Interviewer: A tryptophan sits among valines and a leucine at the binding site of our target, a cupin from Sphingomonadaceae.

The target sequence is: MPEADSRDDSPMLRIFRGREAPDLNETQKMTLAGLTPIIESGVARWVGAGVGEGNVTKLLFALPTMSLTYAWFKSGFALPLHSHNADCLYYILAGSLKLGTEELGAGEGFFVGRDVPYTYKPGPEGVEVLEFRTVDSFDMKFQGKTEAYWNKVVAGMDAARPNWPDEAPPSGAPLN

The starting minibinder, 76 residues long, is: MEEILRLKVGDDWVEVRTSEERKKRLEENGKPGFFVFTSLDGKFYLLKDVEREGDEIIYYAFRVYETEEELEEDSQ

Computed backbone of the complex, before any changes:
């Protein structure tokens, strides 16, 4: 087991700024896992349907023992059912999302345990979420097992995508 | 500046553009993710696996499709 961060070597104080934070995907901290042929095909179609246009995700802060990610999902973004191999704690900064039957807005949040499948739907203004984990690397494992599921996901993306060029973060946060 | 990376896509090899910095990160610790690569003929790919054997690295990838029409054409 590698040695975790030591207090003797730990930073004493660090400031981070969202506009300077790297794109999460460029950091390679979140990895794809559990690919099957049907999921591979579904992810390929989903990404090509505008994933990069429909969200902004940034790694705000990371140590070996904790990380904080910012995510802005634009209105109607179709997030497929998935899990992470880490406990995930979510706090909504602005906008809204629907988690199952629950509508959650600014100042509200939820917890998703390790390997528990979930999704949510961004509201009409989109949603900005902070994501806290007690690790700095984790997976993303999609659960869509059928072509029909991915057809619905892609159709959702196609329906929402035309609105995205005019959207800004609900909080008004500067992202660059 | 720009570098060429070879991806294994099914039974084929595909050349994609990347930066020197990105290629170095992939060689050191590359993993599957949402990092889109663009081939020389303008098609998009994601990594699905990285195999390391001695000094050799094989980047396995799959194509991203922008429309159902592209998928149908590629499946023929």

How do they meet?

Designer: That tryptophan is the target's Trp46. The binder's Phe34 rests against it and against target Asn25, Leu32, Val47 and Phe142, while binder Phe62 and Val64 lie along the tryptophan's helix. Salt bridges join binder Arg22 and Arg25 to target Glu26, binder Lys48 to target Glu40, and binder Glu68 to target Arg45. All structures and binding outcomes here are predictions, with no measurements behind them.

Interviewer: What does Phe35Leu do, in the binder's third strand?

Designer: It gives a large predicted gain. The phenylalanine contacts only the target's Glu26, whereas leucine lies against Asn25, Glu26 and Gln28. A smaller, branched side chain probably fits this polar stretch better than a rigid ring does. This becomes the best design so far, the base for further mutations.

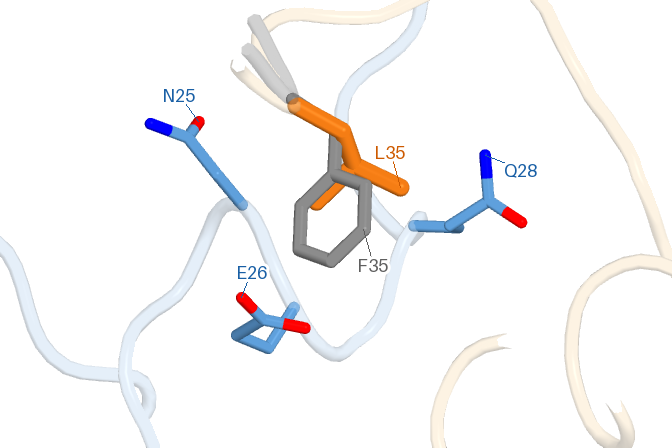
Phe35Leu beside target Asn25, Glu26 and Gln28, with the old side chain gray, the new one orange and target residues blue. Here and below, any dashes link polar atoms that lie close in one sampled model; the text counts only contacts that most of the models share.

Interviewer: And Lys31Ile, in the loop before that strand?

Designer: Predicted binding is reduced. The backbone hydrogen bond to target Gln28 survives, but the side chain shifts from target Thr31 to Gln28. Although binder Asn29 gains a hydrogen bond to Gln28, binder Pro32 loses its backbone bond with target Leu32, and Phe34 loses target Met30 and Phe142. Isoleucine's branching near the backbone may distort the loop, so Lys31 stays.

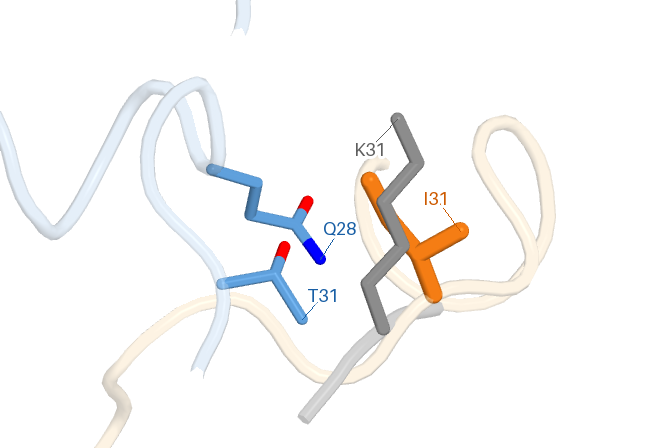
Lys31Ile with target Gln28 and Thr31.

Interviewer: What about Arg52Lys + Glu53Lys + Leu71Ala?

Designer: The combination is predicted to weaken binding, and it is dropped. Binder positions 52 and 53 are in the fourth strand and 71 is in the second helix. None holds a steady target contact in either this variant or the best design so far. Binder Glu68 gains contact with target Val154, which does not explain the loss.

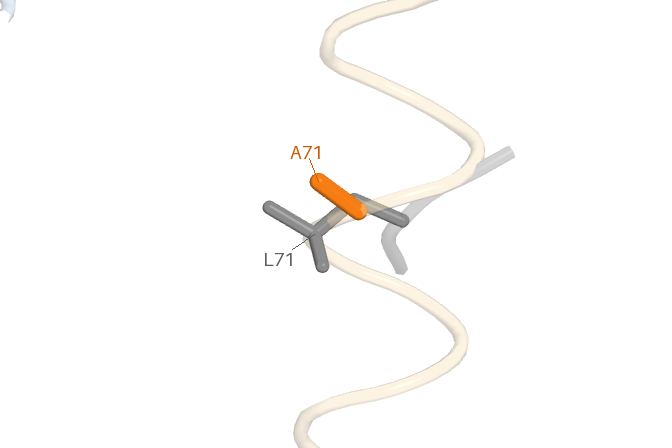
The Leu71Ala mutation of this variant, with no target residue near enough to draw.

Interviewer: How does Gly30Leu fare, just after the binder's first helix?

Designer: Computed binding goes down sharply. The glycine only grazes target Gln28, and with leucine the binder cannot be placed reliably on the target. The loop may need glycine's unusual backbone angles, or may lack room for a bulky side chain.

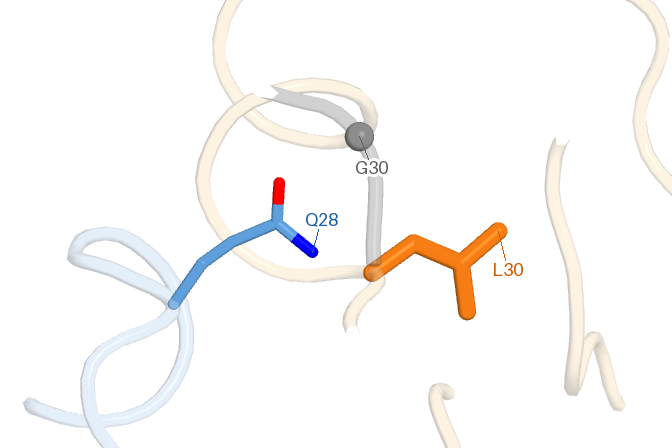
Gly30Leu near target Gln28, with the variant overlaid on the earlier design's pose.

Interviewer: What happens with Lys48His, in the fourth strand?

Designer: A large predicted loss follows. Lysine lies against target Glu40 and forms a salt bridge with it, while the variant has no dependable bound arrangement. Histidine is shorter and mostly uncharged at neutral pH, so it probably cannot replace that pairing. Lys48 is retained.

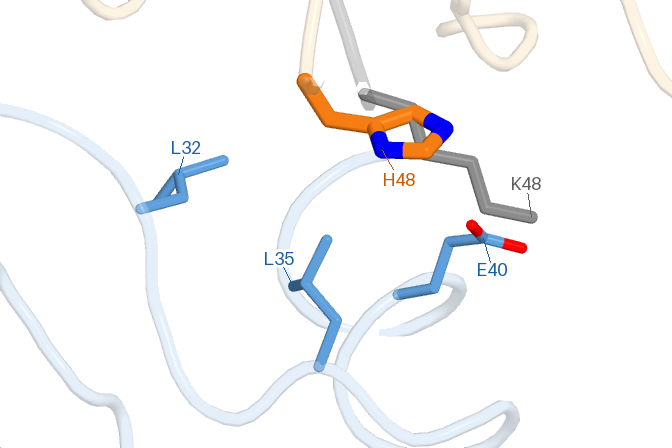
Lys48His with target Leu32, Leu35 and Glu40.

Interviewer: And Leu71Ala by itself?

Designer: Predicted binding is essentially unchanged. Neither side chain contacts the target consistently, and binder Glu68 again picks up target Val154. The mutation is not adopted here, but it suggests that the earlier triple's loss involves the changes at 52 and 53.

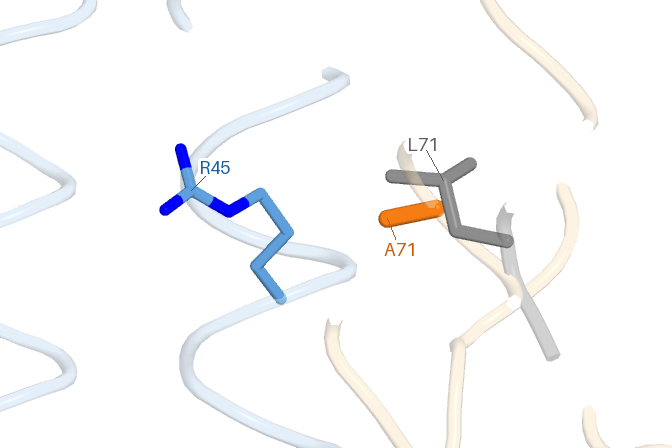
Leu71Ala with target Arg45.

Interviewer: What comes of Lys31Asn + Pro32Phe + Leu35Met?

Designer: Together they are predicted to impair binding severely. In the best design so far, binder Lys31 and Pro32 make backbone hydrogen bonds to target Gln28 and Leu32, and binder Leu35 covers target Asn25, Glu26 and Gln28. The variant yields no trustworthy complex to compare. Losing proline's rigidity could loosen the loop, but the three effects cannot be separated.

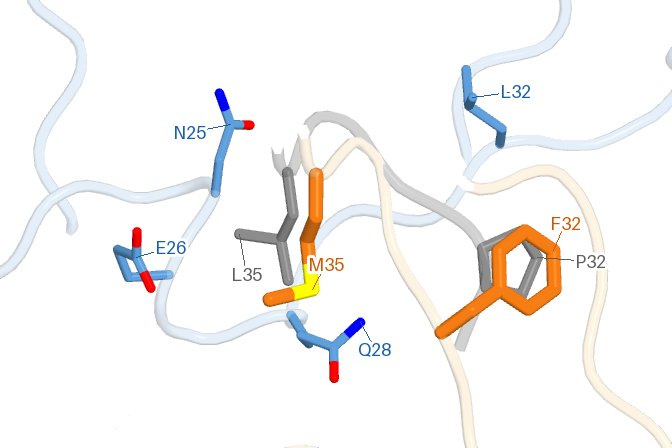
Pro32Phe and Leu35Met, overlaid on the earlier design's pose, with target Asn25, Glu26, Gln28 and Leu32.

Interviewer: Back at binder position 30, what does Gly30Ser do?

Designer: Predicted binding is reduced, though less than with leucine. Serine brushes target Gln28 just as glycine does, so the contacts offer no explanation. Both substitutions fit the idea of a tight turn that prefers glycine, which stays.

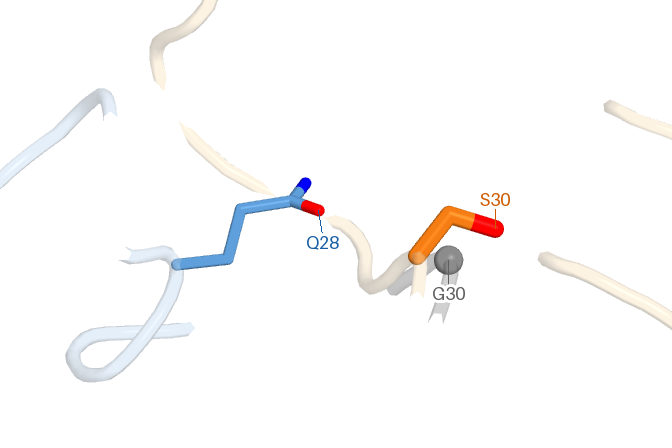
Gly30Ser with target Gln28.

Interviewer: How about Val64Met, in the loop after the fifth strand?

Designer: That brings a large predicted loss. The binder's valine sits against target Val47, and with methionine no convincing placement emerges. Both are hydrophobic, so the likely trouble is shape: a long, flexible chain may not fit where a compact one does.

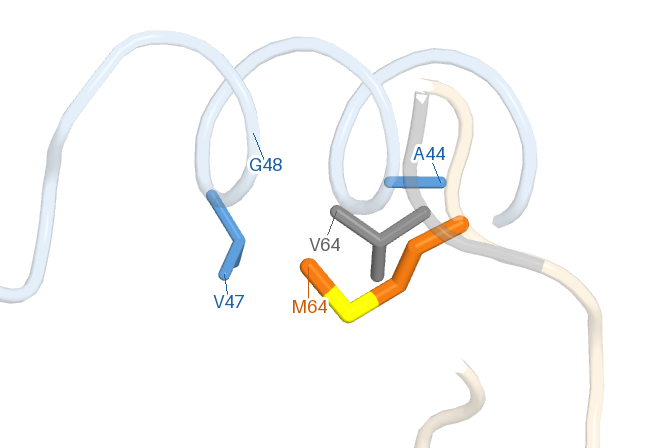
Val64Met with target Ala44, Val47 and Gly48.

Interviewer: What about Val36Ile + Phe44Ser + Leu71Ala?

Designer: Predicted binding is improved, and all three are carried forward. Binder position 36, in the third strand, only skims target Val47 with either side chain, while positions 44, in the fourth strand, and 71 have no lasting contact before or after. Elsewhere, binder Tyr65 gains packing against target Ala44 and a backbone hydrogen bond with Gly48, though binder Phe34 loses target Met30. The binder may settle differently against the helix. Leu71Ala alone is neutral, which hints at the strand mutations, but neither is isolated.

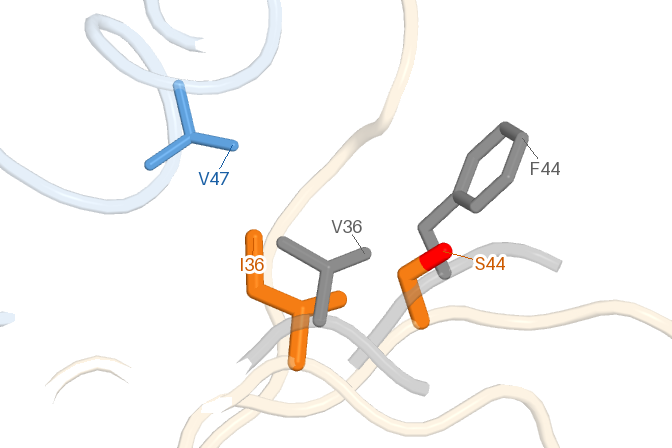
Val36Ile and Phe44Ser with target Val47.

Interviewer: What does Phe34Met do, in the loop leading into the third strand?

Designer: Computed binding goes down. Phenylalanine touches target Asn25, Leu32, Trp46 and Val47, and its backbone hydrogen-bonds to Asn25. Methionine keeps only Leu32. Binder Leu35 also loses target Asn25, and binder Leu46 loses target Leu32. The broad ring seems to fill this largely hydrophobic patch in a way that a thin chain cannot.

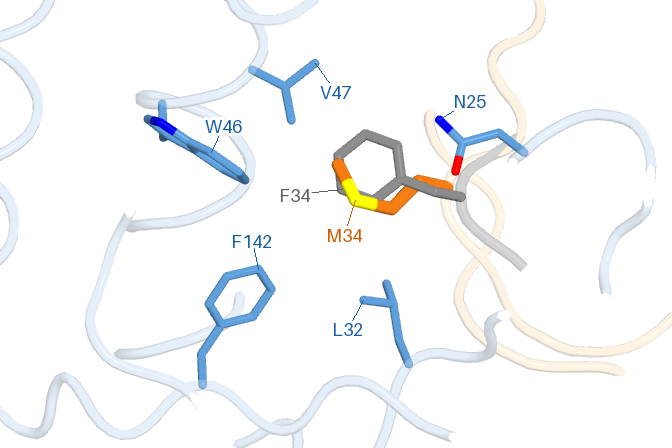
Phe34Met with target Asn25, Leu32, Trp46, Val47 and Phe142.

Interviewer: And Phe62His, in the fifth strand?

Designer: It is predicted to weaken binding greatly. Phenylalanine lies against target Glu40 and Val43, and histidine trades Val43 for Ala44. Binder Phe34 picks up Val43, but binder Leu35, Leu46 and Lys48 lose their packing on target Asn25, Leu32 and Leu35, respectively. A smaller, polar ring probably suits this face of the helix poorly and shifts the wider interface.

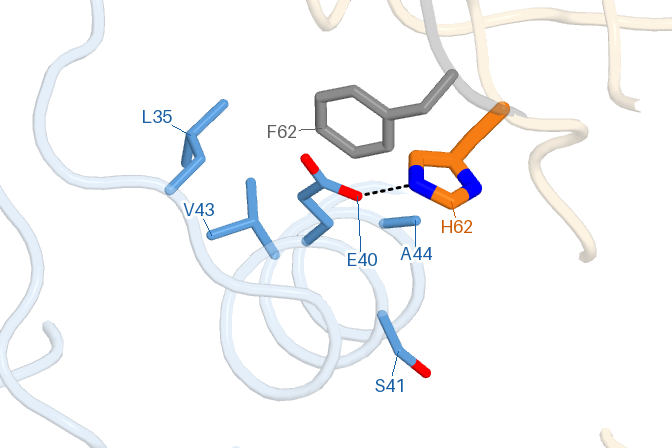
Phe62His with target Leu35, Glu40, Ser41, Val43 and Ala44.

Interviewer: How does Phe62Tyr compare with the best design so far?

Designer: It also gives a predicted loss, a smaller one than histidine's. Tyrosine stays against target Glu40 and adds a hydrogen bond to its backbone, but gives up Val43, and binder Leu35 again loses target Asn25. Both replacements add polarity and forfeit Val43, suggesting that nonpolar packing matters more here than an extra hydrogen bond. Phe62 stays.

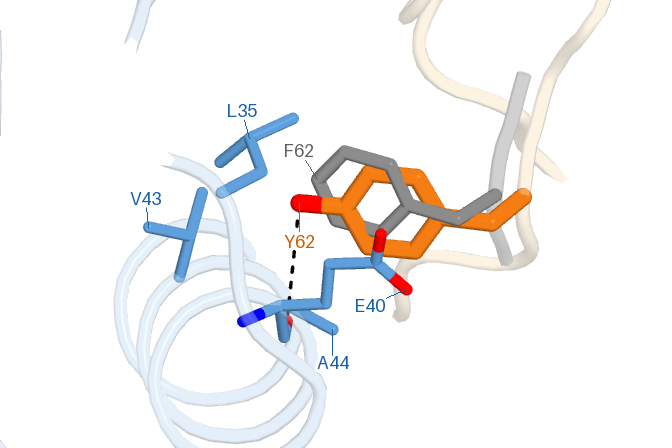
Phe62Tyr with target Leu35, Glu40, Val43 and Ala44.

Interviewer: What is the result of Arg22His + Arg25Ser + Lys48His?

Designer: Predicted binding is greatly reduced. Beforehand, Arg22 in the binder's first helix forms a salt bridge with target Glu26, and its neighbour Arg25 bonds to that residue's backbone and touches target Gln28. Binder Lys48 pairs with target Glu40 and touches target Leu35. The variant has no reliable docked structure, plausibly because it strips positive charges facing acidic residues. Lys48His alone already gives a large predicted loss, so the arginines' share is unknown.

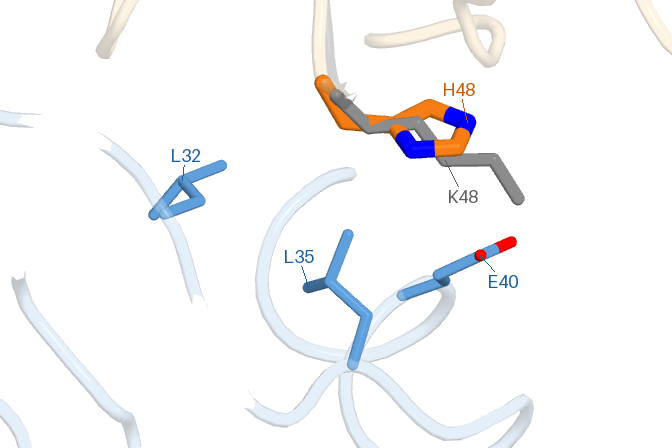
The Lys48His mutation of this variant with target Leu32, Leu35 and Glu40.

Interviewer: Returning to binder position 64, what about Val64Gly?

Designer: Computed binding drops steeply. Valine now contacts target Ala44 and Val47, and without its side chain the binder's placement becomes uncertain. Glycine removes hydrophobic surface and may loosen the loop. Taken with methionine, this suggests that the position needs something close to valine's size.

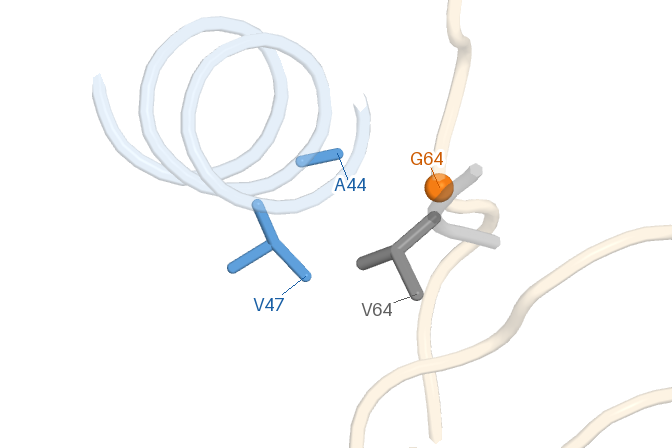
Val64Gly with target Ala44 and Val47.

Interviewer: And Arg63Phe, next door in the fifth strand?

Designer: It is predicted to impair binding. Either side chain makes only glancing contact with target Ala44. However, binder Tyr65 moves its packing from target Ala44 to Val47 and Gly48 and loses its backbone bond with Gly48, while binder Lys48 loses target Leu35. The effect looks indirect, and Arg63 is kept.

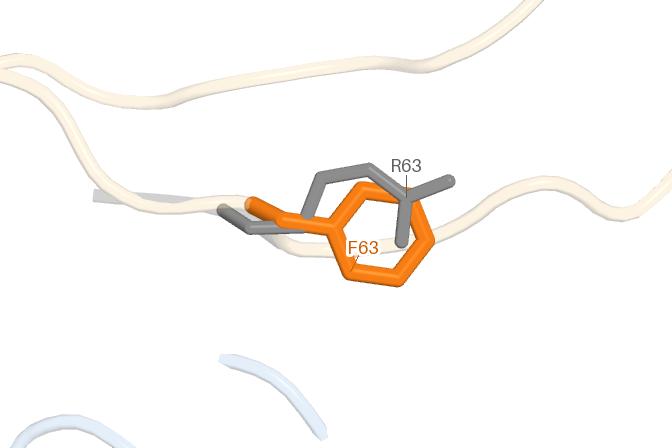
Arg63Phe, with no target residue near enough to draw.

Interviewer: What does Arg52Lys do on its own?

Designer: Computed binding goes up, making this the best design so far. Neither residue has a steady target contact and the charge is the same, so the interface gives no clear reason. The result casts suspicion on Glu53Lys in the earlier triple, although that mutation is never seen alone and the surrounding design now differs.

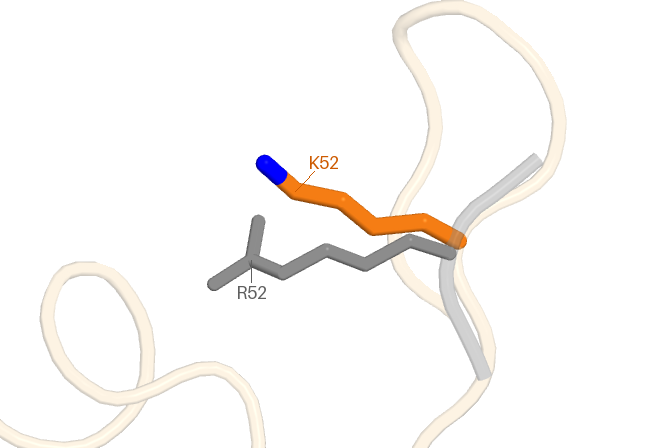
Arg52Lys, with no target residue close enough to show.

Interviewer: How does Leu46Ile fare, in the fourth strand?

Designer: It is predicted to strengthen binding, and it is kept. Leucine touches target Leu32, whereas isoleucine touches target Val47. Binder Gly33 gains a backbone hydrogen bond with Leu32, binder Phe34 reaches target Phe142, and binder Lys48 adds packing against target Glu40. In exchange, binder Asn29 and Lys31 give up some contacts with target Gln28. Moving the branch point may let the neighbouring loop sit more snugly against the target's strand.

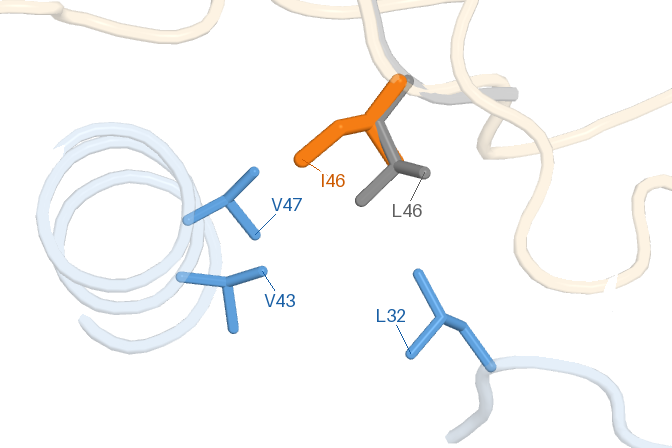
Leu46Ile with target Leu32, Val43 and Val47.

Interviewer: Which design is best overall?

Designer: The one carrying Phe35Leu + Val36Ile + Phe44Ser + Leu46Ile + Arg52Lys + Leu71Ala. It shows a large predicted gain over the start, and its interface is modelled with confidence.

Its sequence is: MEEILRLKVGDDWVEVRTSEERKKRLEENGKPGFLIFTSLDGKSYILKDVEKEGDEIIYYAFRVYETEEEAEEDSQ

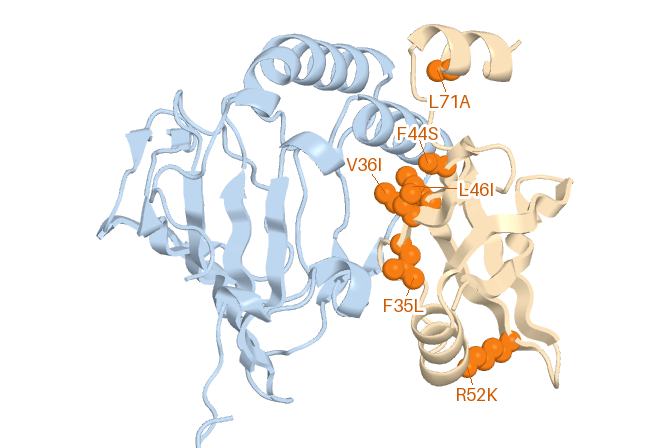
The whole final complex, with the target pale blue, the binder pale orange and side chains that differ from the start as orange spheres.

Interviewer: So what does this target want from a binder?

Designer: The predictions favor a closely fitted hydrophobic centre. That means phenylalanine at binder position 34 against target Leu32, Trp46, Val47 and Phe142, and another at 62 against target Glu40, Val43 and Ala44. Compact, branched side chains do well around them: binder Ile46 and Val64 on target Val47, and binder Leu35 by target Gln28.

At the edges, the favored design pairs binder Lys48 with target Glu40, and keeps binder Arg22 and Arg25 opposite target Glu26 and binder Glu68 opposite target Arg45, though only Lys48 is varied alone. The binder loop from Gly30 to Phe34 supplies backbone hydrogen bonds to target Gln28, Met30 and Leu32, and fares best with its original sequence.

The predictions argue against adding a side chain at binder position 30, putting polar rings at 62, making 64 much longer or smaller, or removing the charge at 48. Positions with little or no target contact can move computed binding either way, so they should not be assumed free to change.